Designing an antibody against a gp53-like domain

The target is a gp53-like domain-containing protein from Enterobacterales: MGEAAKLEAATAQLGANGWLYIPVLGGRKIIVQWGLLTGDSTYTIKFPIAFPGGGLSMVAMAHTTDSADVNMVTMTNGFIRDKSSAYVVCGRTVNGVQQLFERSVYWLAIGY

The starting antibody Fv: VH: QVQLQESGPGLVKPSETLSLTCTVSGFSLSGYEWHWVRQAPGKGLEWLGVIDSDLPTYYNTPFTSRLTISVDTSKNQFSLKLSSVTAADTAVYYCARTRDNALAHWGQGTLVTVSS VL: EIVLTQSPDFQSVTPKEKVTITCRASQSVGSSLHWYQQKPDQSPKLLIKHADELLSGIPSRFSGSGSGTDFTLTINSLEAEDAATYYCQQYFDLPLTFGQGTKLEIK

A model of the two together, with the target as the first chain:
């Protein structure tokens, strides 16, 4: 490398599911991935691309028009399972009883 | 068990509006994705659009000016209207429901012929 | 939009043989690809979701593999009842798109 080191350009695949690759100096990177899960209450996410170093964090949010009903609280639980996958469960609490809830879920994961 | 049934006229004249209804039994429409897919005779599957009570309706690009998909929750039905039809719109029309991002439940299909 | 190209368009096959059908996407779809089977005068039937997950009730002779742009459906010992048209379908982005189909017939 006879020239000053250059940071590689960020690359991405944009869409309803997608990823963004952000190079960091020294050959490092951050990868952000996202998607939409539909038509169930329990989901295995296969990431658009694998995280070569591993996942760091994720969030998921159920989309529901029932959010104004204080007696029906919608929640998502989830975790990054491995470099290529995550798990998400959508549930709700009705009168203090927790149950599965079939709803669309938006998710976002960060790793490297 | 979820069942979907397409209904509507089997013959539509050119330039008129094709109108179909999908009646859903065994499951509520609310909170789920409902699709229309068509198949011209001897051809492949063509996705038309999707409706969801919680998300915006989305139409496939060639149909954005002619297609309307709507829902009637009181009748547990969703509908398709395709305006200004031509012979190219002759097809079997399917309604379908998503499970785990896949079109897991399909109606039996109804043939609509566009002819004078 | 994402174009899916299947190969072959048509294949005449002998029972008990292994059959391979391919689907190539115009851009990466990760594992966001499904396979459907459609017999004559019937609705499509979901066989495989997320590239490689066989649905309950589908015979184990069916399998799927691939990720990114190249995907394969395999039938490991063709039965006469497997004569049908097979479609791949991506859900990575809207609009949803199908491959053109692969028709299998029994010799």
């Amino acid at each position: 490398m006879g020239e000053a080191a250059k940071l590689e350009a960020a690359t991405a695949q944009l869409g309803a599911n997608g990823w963004l690759y952000i190079p960091v100096l020294g050959g490092r990177k951050i990868i952000v991935q996202w998607g939409l899960l539909t038509g169930d209450s329990t989901y295995t996410i296969k990431f658009p691309i694998a995280f070569p170093g591993g996942g760091l964090s994720m969030v998921a949010m159920a989309h529901t028009t029932d959010s104004a009903d204080v007696n029906m609280v919608t929640m998502t639980n989830g975790f990054i399972r491995d470099k290529s996958s995550a798990y998400v469960v959508c549930g709700r609490t009705v009168n203090g009883v927790q149950q599965l809830f079939e709803r669309s879920v938006y998710w976002l994961a960060i790793g490297y | 068990q979820v069942q979907l049934q397409e209904s509507g006229p089997g013959l539509v004249k050119p330039s008129e509006t094709l109108s179909l209804t999908c009646t859903v039994s065994g499951f509520s429409l609310s909170g789920y994705e409902w699709h229309w897919v068509r198949q011209a005779p001897g051809k492949g599957l063509e996705w038309l659009g999707v409706i969801d009570s919680d998300l915006p309706t989305y139409y496939n690009t060639p149909f954005t000016s002619r297609l309307t998909i709507s829902v009637d929750t009181s009748k547990n039905q969703f509908s398709l209207k395709l305006s200004s039809v031509t012979a190219a719109d002759t097809a079997v029309y399917y309604c379908a429901r998503t499970r785990d991002n896949a079109l897991a439940h399909w109606g039996q299909g109804t043939l609509v012929t566009v002819s004078s | 939009e994402i174009v899916l190209t299947q190969s072959p368009d048509f294949q005449s096959v002998t029972p008990k043989e292994k059959v391979t059908i391919t689907c190539r996407a115009s851009q990466s779809v990760g594992s966001s690809l499904h396979w459907y089977q459609q017999k004559p005068d019937q609705s499509p039937k979901l066989l495989i979701k997320h590239a490689d997950e066989l649905l309950s009730g589908i015979p184990s002779r069916f399998s799927g593999s691939g990720s990114g742009t190249d995907f394969t459906l395999t039938i490991n010992s063709l039965e006469a009842e497997d004569a049908a048209t097979y479609y791949c379908q991506q859900y990575f982005d809207l609009p949803l798109t199908f491959g053109q189909g692969t028709k299998l017939e029994i010799k």

The antibody's heavy chain meets target residues L36 to D40, H63 to T65, E102, R103 and Y106. Its light chain covers target Q13 to N17, K46 and P48. Numbering runs sequentially along each chain, and antibody residues are marked heavy-chain or light-chain.

Every structure and binding outcome here comes from computation, not experiment. Each design is compared with the current lead, initially the starting antibody.

Design 1. Problem: What happens with heavy-chain T to H at position 98 and light-chain F to Q at position 92? Solution: Predicted affinity decreases sharply, and no reliable pose emerges. Heavy-chain T98 rested against target T38, and light-chain F92 against Q13, N17 and P48, so either swap may spoil a close fit.

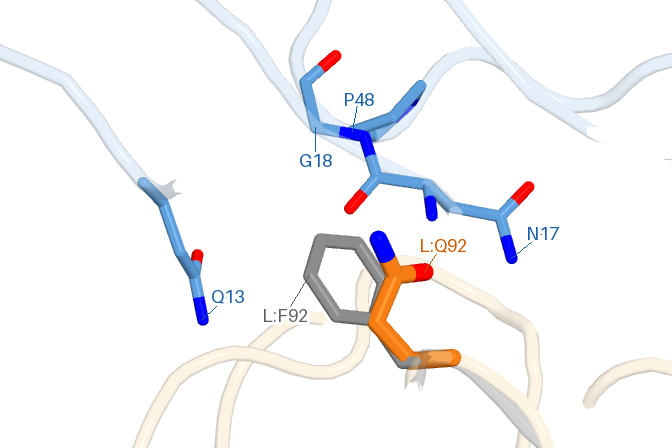
Light-chain F92 (old, gray) and Q92 (new, orange), overlaid on the earlier pose beside target Q13, N17 and P48 (blue). Here and below, any dashes link polar atoms that lie close in one sampled model; a bond that most other predictions lack is treated as absent in the text.

Design 2. Problem: How about heavy-chain S to Y at position 30 and light-chain S to E at position 31? Solution: The pair is expected to hurt badly. The serines lay beside target R103 and K46, respectively. Glutamate might seem to suit K46, but without a trustworthy pose the loss goes unexplained.

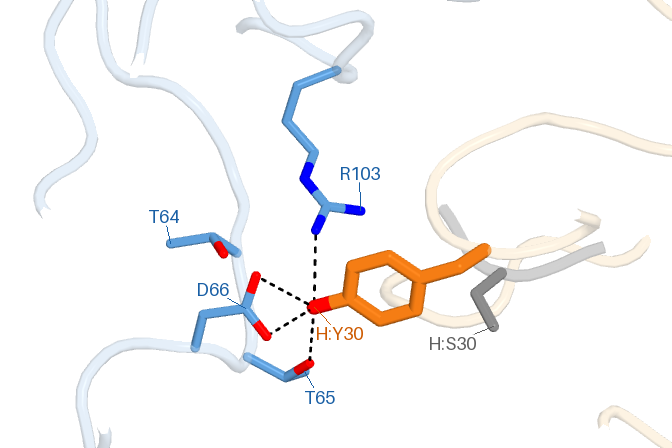
Heavy-chain S to Y at position 30, near target T65 and R103.

Design 3. Problem: What follows from heavy-chain D to L at position 100 and light-chain F to T at position 92? Solution: This is predicted to be very damaging, leaving the pose uncertain. The original backbones hydrogen-bonded to target T38 and N17, respectively. Threonine probably cannot cover the surface that phenylalanine did.

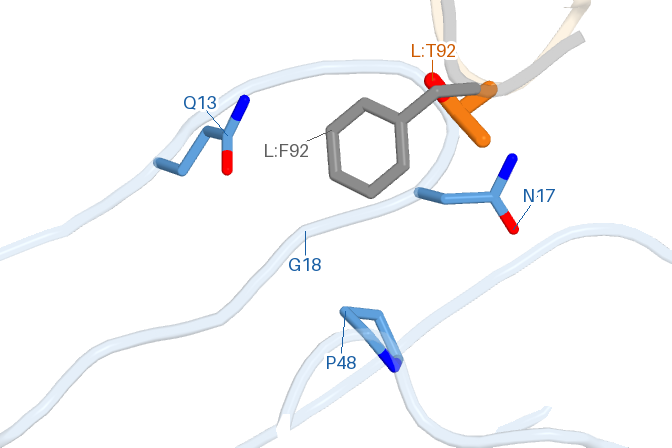
Light-chain F to T at position 92, overlaid near target N17 and P48.

Design 4. Problem: What do heavy-chain S to V at position 30 and light-chain S to H at position 28 do? Solution: Predicted affinity decreases. The valine, like its predecessor, only grazes target R103. The histidine brushes Q13, P48 and I49 but loses a backbone hydrogen bond to Q13, a plausible cost.

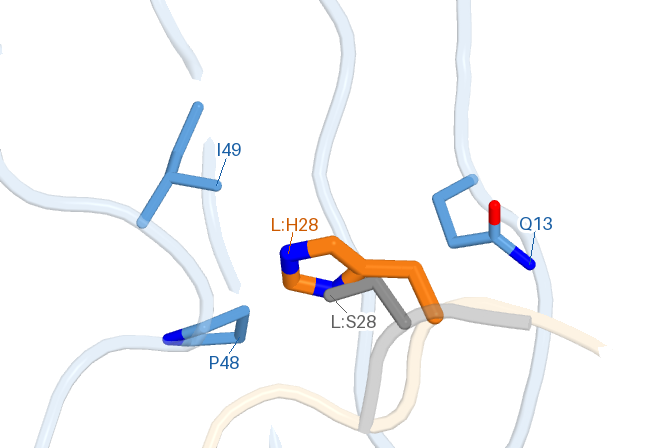
Light-chain S to H at position 28, near target Q13, P48 and I49.

Design 5. Problem: What if heavy-chain D to L at position 54 and L to I at position 55 join light-chain F to H at position 92 and D to N at position 93? Solution: They are predicted to destabilize the complex severely, with no dependable pose. Among several possible causes, leucine cannot reproduce heavy-chain D54's salt bridge to target R103 or hydrogen bond to T65.

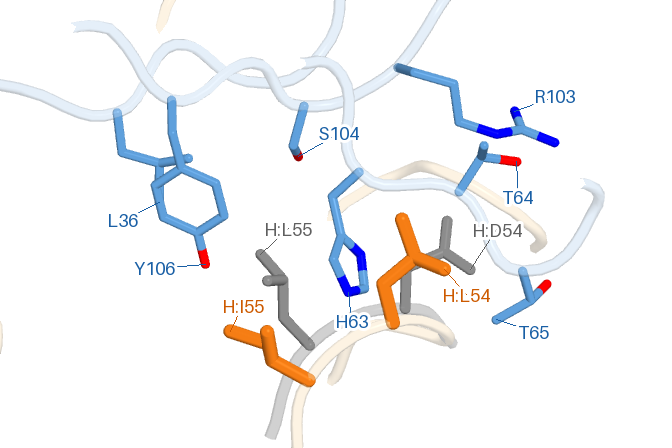
Heavy-chain swaps to L54 and I55, overlaid near target H63, T65 and R103.

Design 6. Problem: How do heavy-chain G to R at position 31 and light-chain D to S at position 52 fare? Solution: Predicted affinity decreases steeply, and the antibody cannot be placed reliably. Serine gives up a salt bridge to target K46, while arginine may crowd or repel R103.

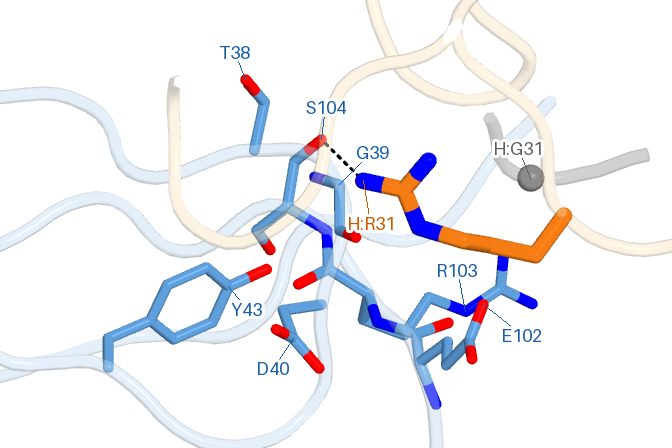
Heavy-chain G to R at position 31, near target E102 and R103.

Design 7. Problem: What about heavy-chain G to D at position 31 and Y to D at position 32, both in CDR-H1? Solution: These are expected to hurt greatly, and the pose is unresolved. The tyrosine lay against target E102 and hydrogen-bonded to it, whereas aspartate would probably repel that acid.

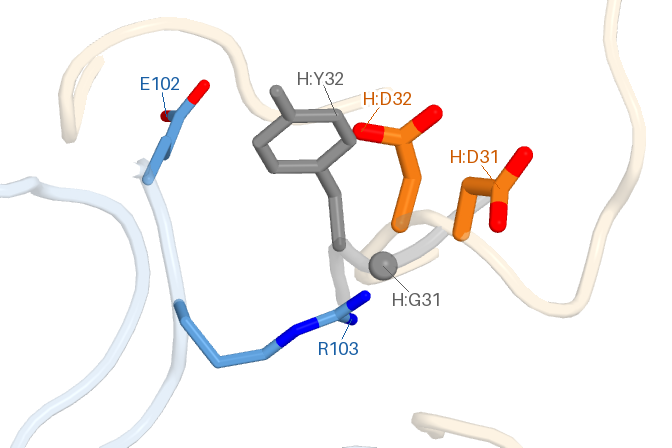
Heavy-chain swaps to D31 and D32, near target E102 and R103.

Design 8. Problem: What comes of heavy-chain L to I at position 29, Y to H at position 32 and R to K at position 99, plus light-chain G to A at position 30? Solution: The set is predicted to be tolerated, and the current lead stays. Histidine and lysine preserve their predecessors' contacts, including those with target E102, while isoleucine makes no lasting contact. Alanine settles against P48, but two hydrogen bonds to T38 disappear elsewhere.

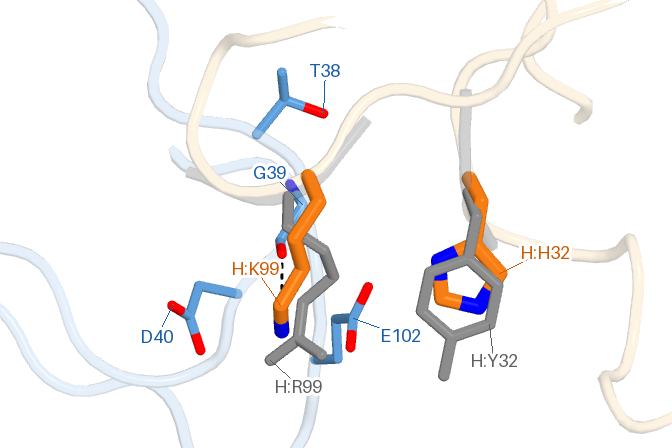
Heavy-chain swaps to K99 and H32, near target D40 and E102.

Design 9. Problem: What happens with heavy-chain L to I at position 55 and light-chain E to R at position 53? Solution: The pair is predicted to be highly damaging, yielding no credible pose. Arginine puts a positive charge where glutamate paired with target K46, and isoleucine may fit less well against H63 and Y106.

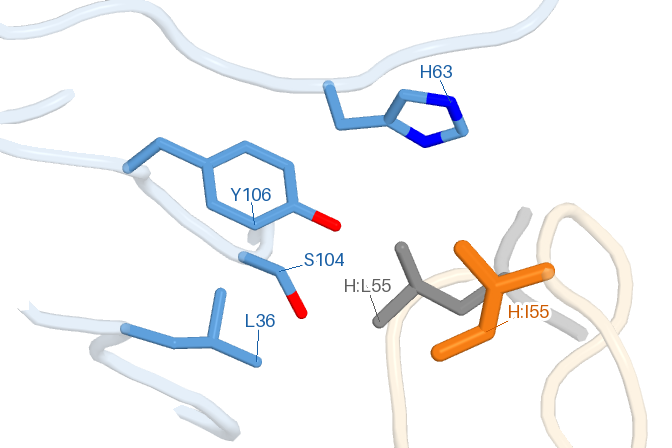
Heavy-chain L to I at position 55, overlaid near target H63 and Y106.

Design 10. Problem: How about heavy-chain Y to H at position 32 and light-chain S to Y at position 32? Solution: Predicted affinity increases, making this the current lead. Histidine keeps the hold on target E102. Where serine had no lasting contact, tyrosine reaches N17 and hydrogen-bonds to the K46 backbone. That reach may explain the gain, though neither swap is tested alone.

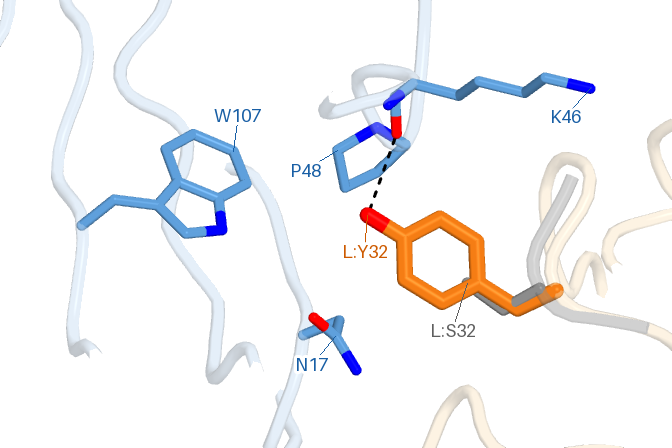
Light-chain S to Y at position 32, near target N17, K46 and P48.

Design 11. Problem: What do heavy-chain T to V at position 98 and light-chain Y to S at position 32 do? Solution: They are expected to hurt. Valine still sits against target T38, but two nearby hydrogen bonds to T38 vanish. Serine forfeits the contacts with N17 and K46. Both losses may contribute.

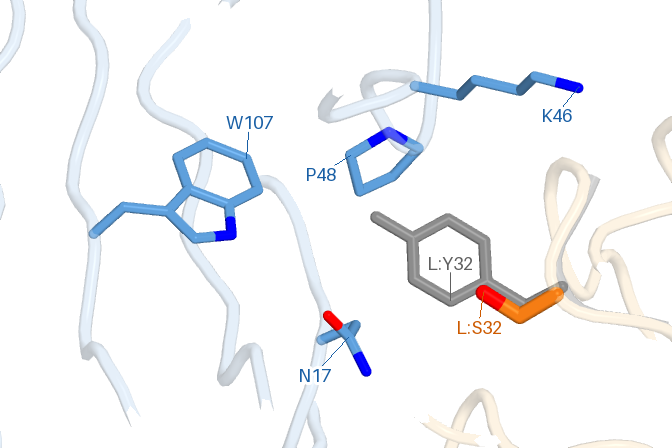
Light-chain Y to S at position 32, near target N17, K46 and P48.

Design 12. Problem: What follows from heavy-chain D to S at position 54 and N to F at position 101? Solution: Predicted affinity decreases greatly, with no convincing pose. Serine lacks the charge that paired with target R103, and phenylalanine cannot supply asparagine's side-chain hydrogen bonds to L36 and T38.

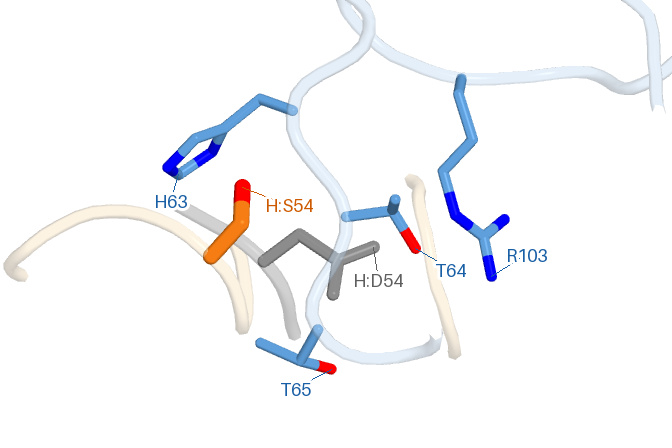
Heavy-chain D to S at position 54, overlaid near target T65 and R103.

Design 13. Problem: What if heavy-chain D to N at position 100 joins light-chain S to W at position 28, S to F at position 31 and L to I at position 94? Solution: This is predicted to destabilize the complex strongly. The new rings cover target Q13, W19, K46, P48 and I49. However, heavy-chain position 100 loses its backbone bonds to T38 and G39, and heavy-chain D54 its bonds to T65, which may outweigh the added packing.

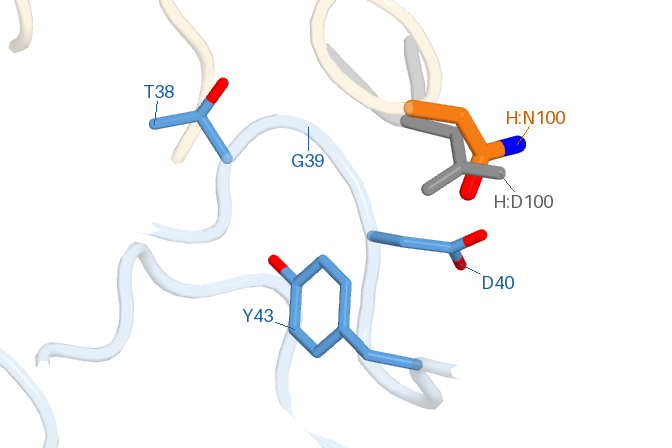
Heavy-chain D to N at position 100, near target T38, G39 and D40.

Design 14. Problem: How do heavy-chain G to D at position 31, H to F at position 32 and D to Y at position 52 fare with light-chain S to Y at position 31? Solution: Predicted affinity decreases. The new aspartate pairs with target R103, and the tyrosines lean on T38 and K46. Yet phenylalanine lets go of E102 and heavy-chain D54 loses its T65 bonds, apparently a poor trade.

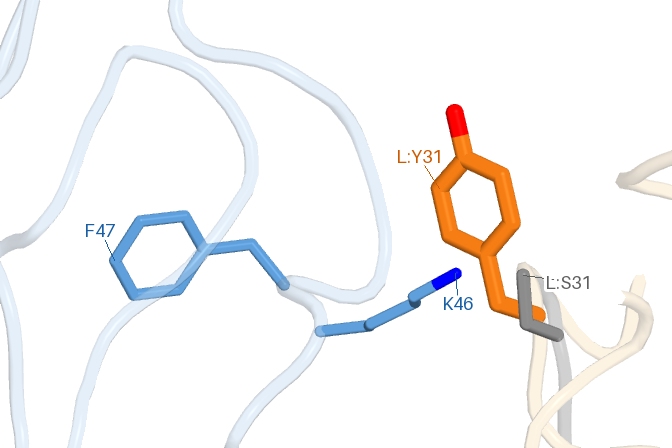
Light-chain S to Y at position 31, near target K46 and F47.

Design 15. Problem: What about heavy-chain D to K at position 100 and light-chain Y to H at position 32? Solution: The pair is predicted to be very damaging. Lysine replaces a like-charge encounter with target D40 by a salt bridge, but drops the backbone bond to G39. Histidine keeps N17 but misses the K46 backbone. The lost hydrogen bonds may matter more than the charge match.

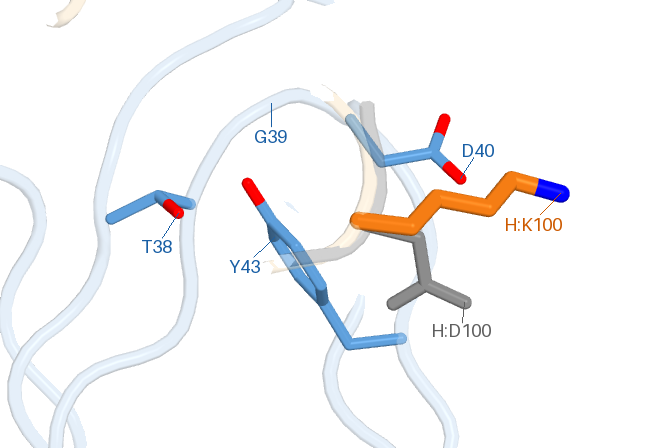
Heavy-chain D to K at position 100, near target T38, G39 and D40.

Design 16. Problem: What comes of heavy-chain G to A at position 31 and L to I at position 55, plus light-chain Y to W at position 32 and Y to R at position 91? Solution: They are expected to hurt severely. Alanine and tryptophan retain the earlier contacts. Likelier causes are isoleucine, which trades target H63, S104 and Y106 for L36, and arginine, which loses a backbone bond to N17.

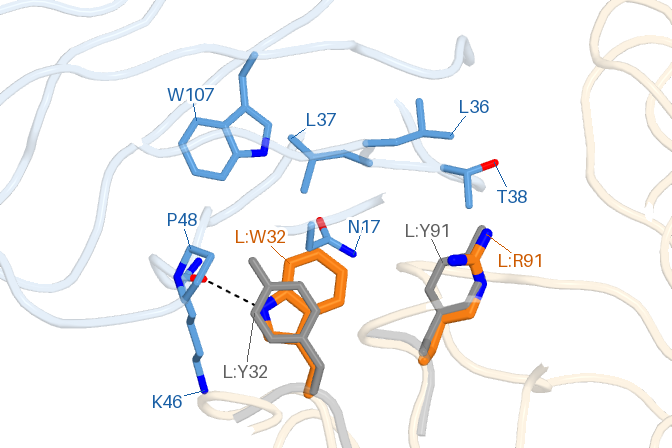
Light-chain swaps to W32 and R91, near target N17, T38 and K46.

Design 17. Problem: What happens with heavy-chain E to D at position 33, S to T at position 53 and R to K at position 99, plus light-chain L to Y at position 94? Solution: The set is predicted to be advantageous and becomes the current lead. Aspartate keeps the bond to target T38, and threonine skims T65. Lysine loses a G39 bond but pairs with both D40 and E102, while tyrosine sits more fully against A16. No single swap can take the credit.

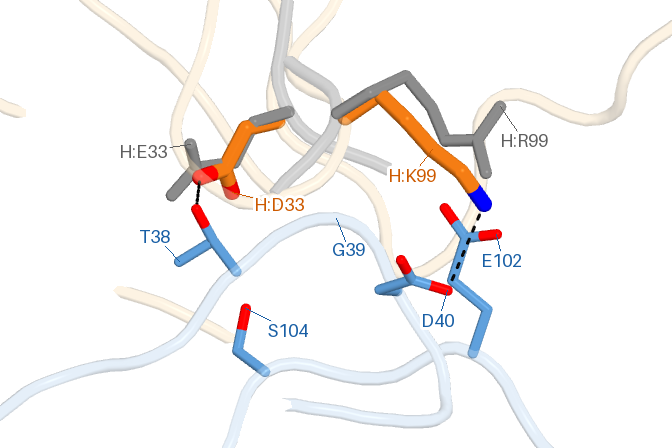
Heavy-chain swaps to K99 and D33, near target T38, D40 and E102.

Design 18. Problem: What if heavy-chain F to Y at position 27 joins light-chain D to S at position 52, Y to N at position 91 and D to P at position 93? Solution: Predicted affinity decreases sharply, and the pose becomes unreliable. Serine cannot keep the salt bridge to target K46, and proline may distort CDR-L3 where it met G15, A16 and N17.

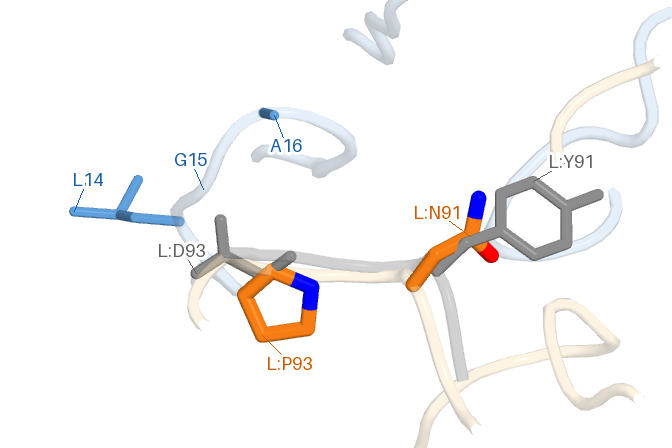
Light-chain swaps to P93 and N91, near target L14, G15 and A16.

The best overall is design 17, with a confidently modelled interface and predicted affinity far above the start: VH: QVQLQESGPGLVKPSETLSLTCTVSGFSLSGHDWHWVRQAPGKGLEWLGVIDTDLPTYYNTPFTSRLTISVDTSKNQFSLKLSSVTAADTAVYYCARTKDNALAHWGQGTLVTVSS VL: EIVLTQSPDFQSVTPKEKVTITCRASQSVGSYLHWYQQKPDQSPKLLIKHADELLSGIPSRFSGSGSGTDFTLTINSLEAEDAATYYCQQYFDYPLTFGQGTKLEIK

It carries forward heavy-chain H32, D33, T53 and K99, and light-chain Y32 and Y94.

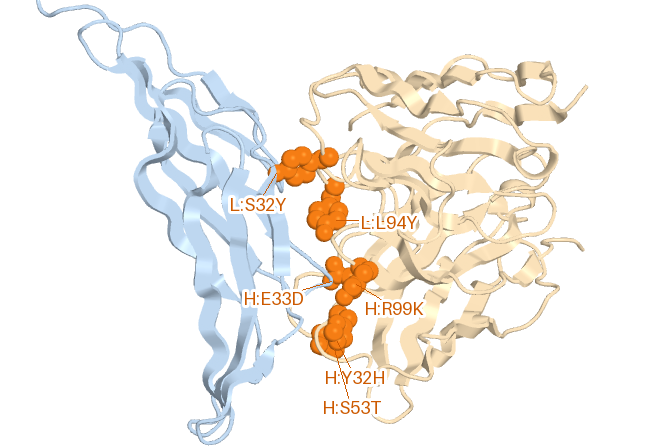
The final complex, with the target pale blue, the antibody pale orange and side chains changed from the start as orange spheres.

What does this target want? Because the swaps come in groups, each preference is an inference. In the heavy chain, the predictions favor a hydrogen-bonding ring at 32 and positive charges at 97 and 99, facing target E102 and D40. Heavy-chain D33, T98, D100 and N101 hold the stretch around target T38, largely through hydrogen bonds. Heavy-chain D54 supplies an acid for target T65 and R103, and heavy-chain L55 a hydrophobic fit against H63 and Y106.

In the light chain, the predictions favor acids at 52 and 53 for target K46, tyrosine at 32 to span N17 and the K46 backbone, and aromatic rings at 92 and perhaps 94. They disfavor designs that remove those acids, replace light-chain F92 or heavy-chain L55, or gain bulk or a salt bridge at the expense of existing hydrogen bonds.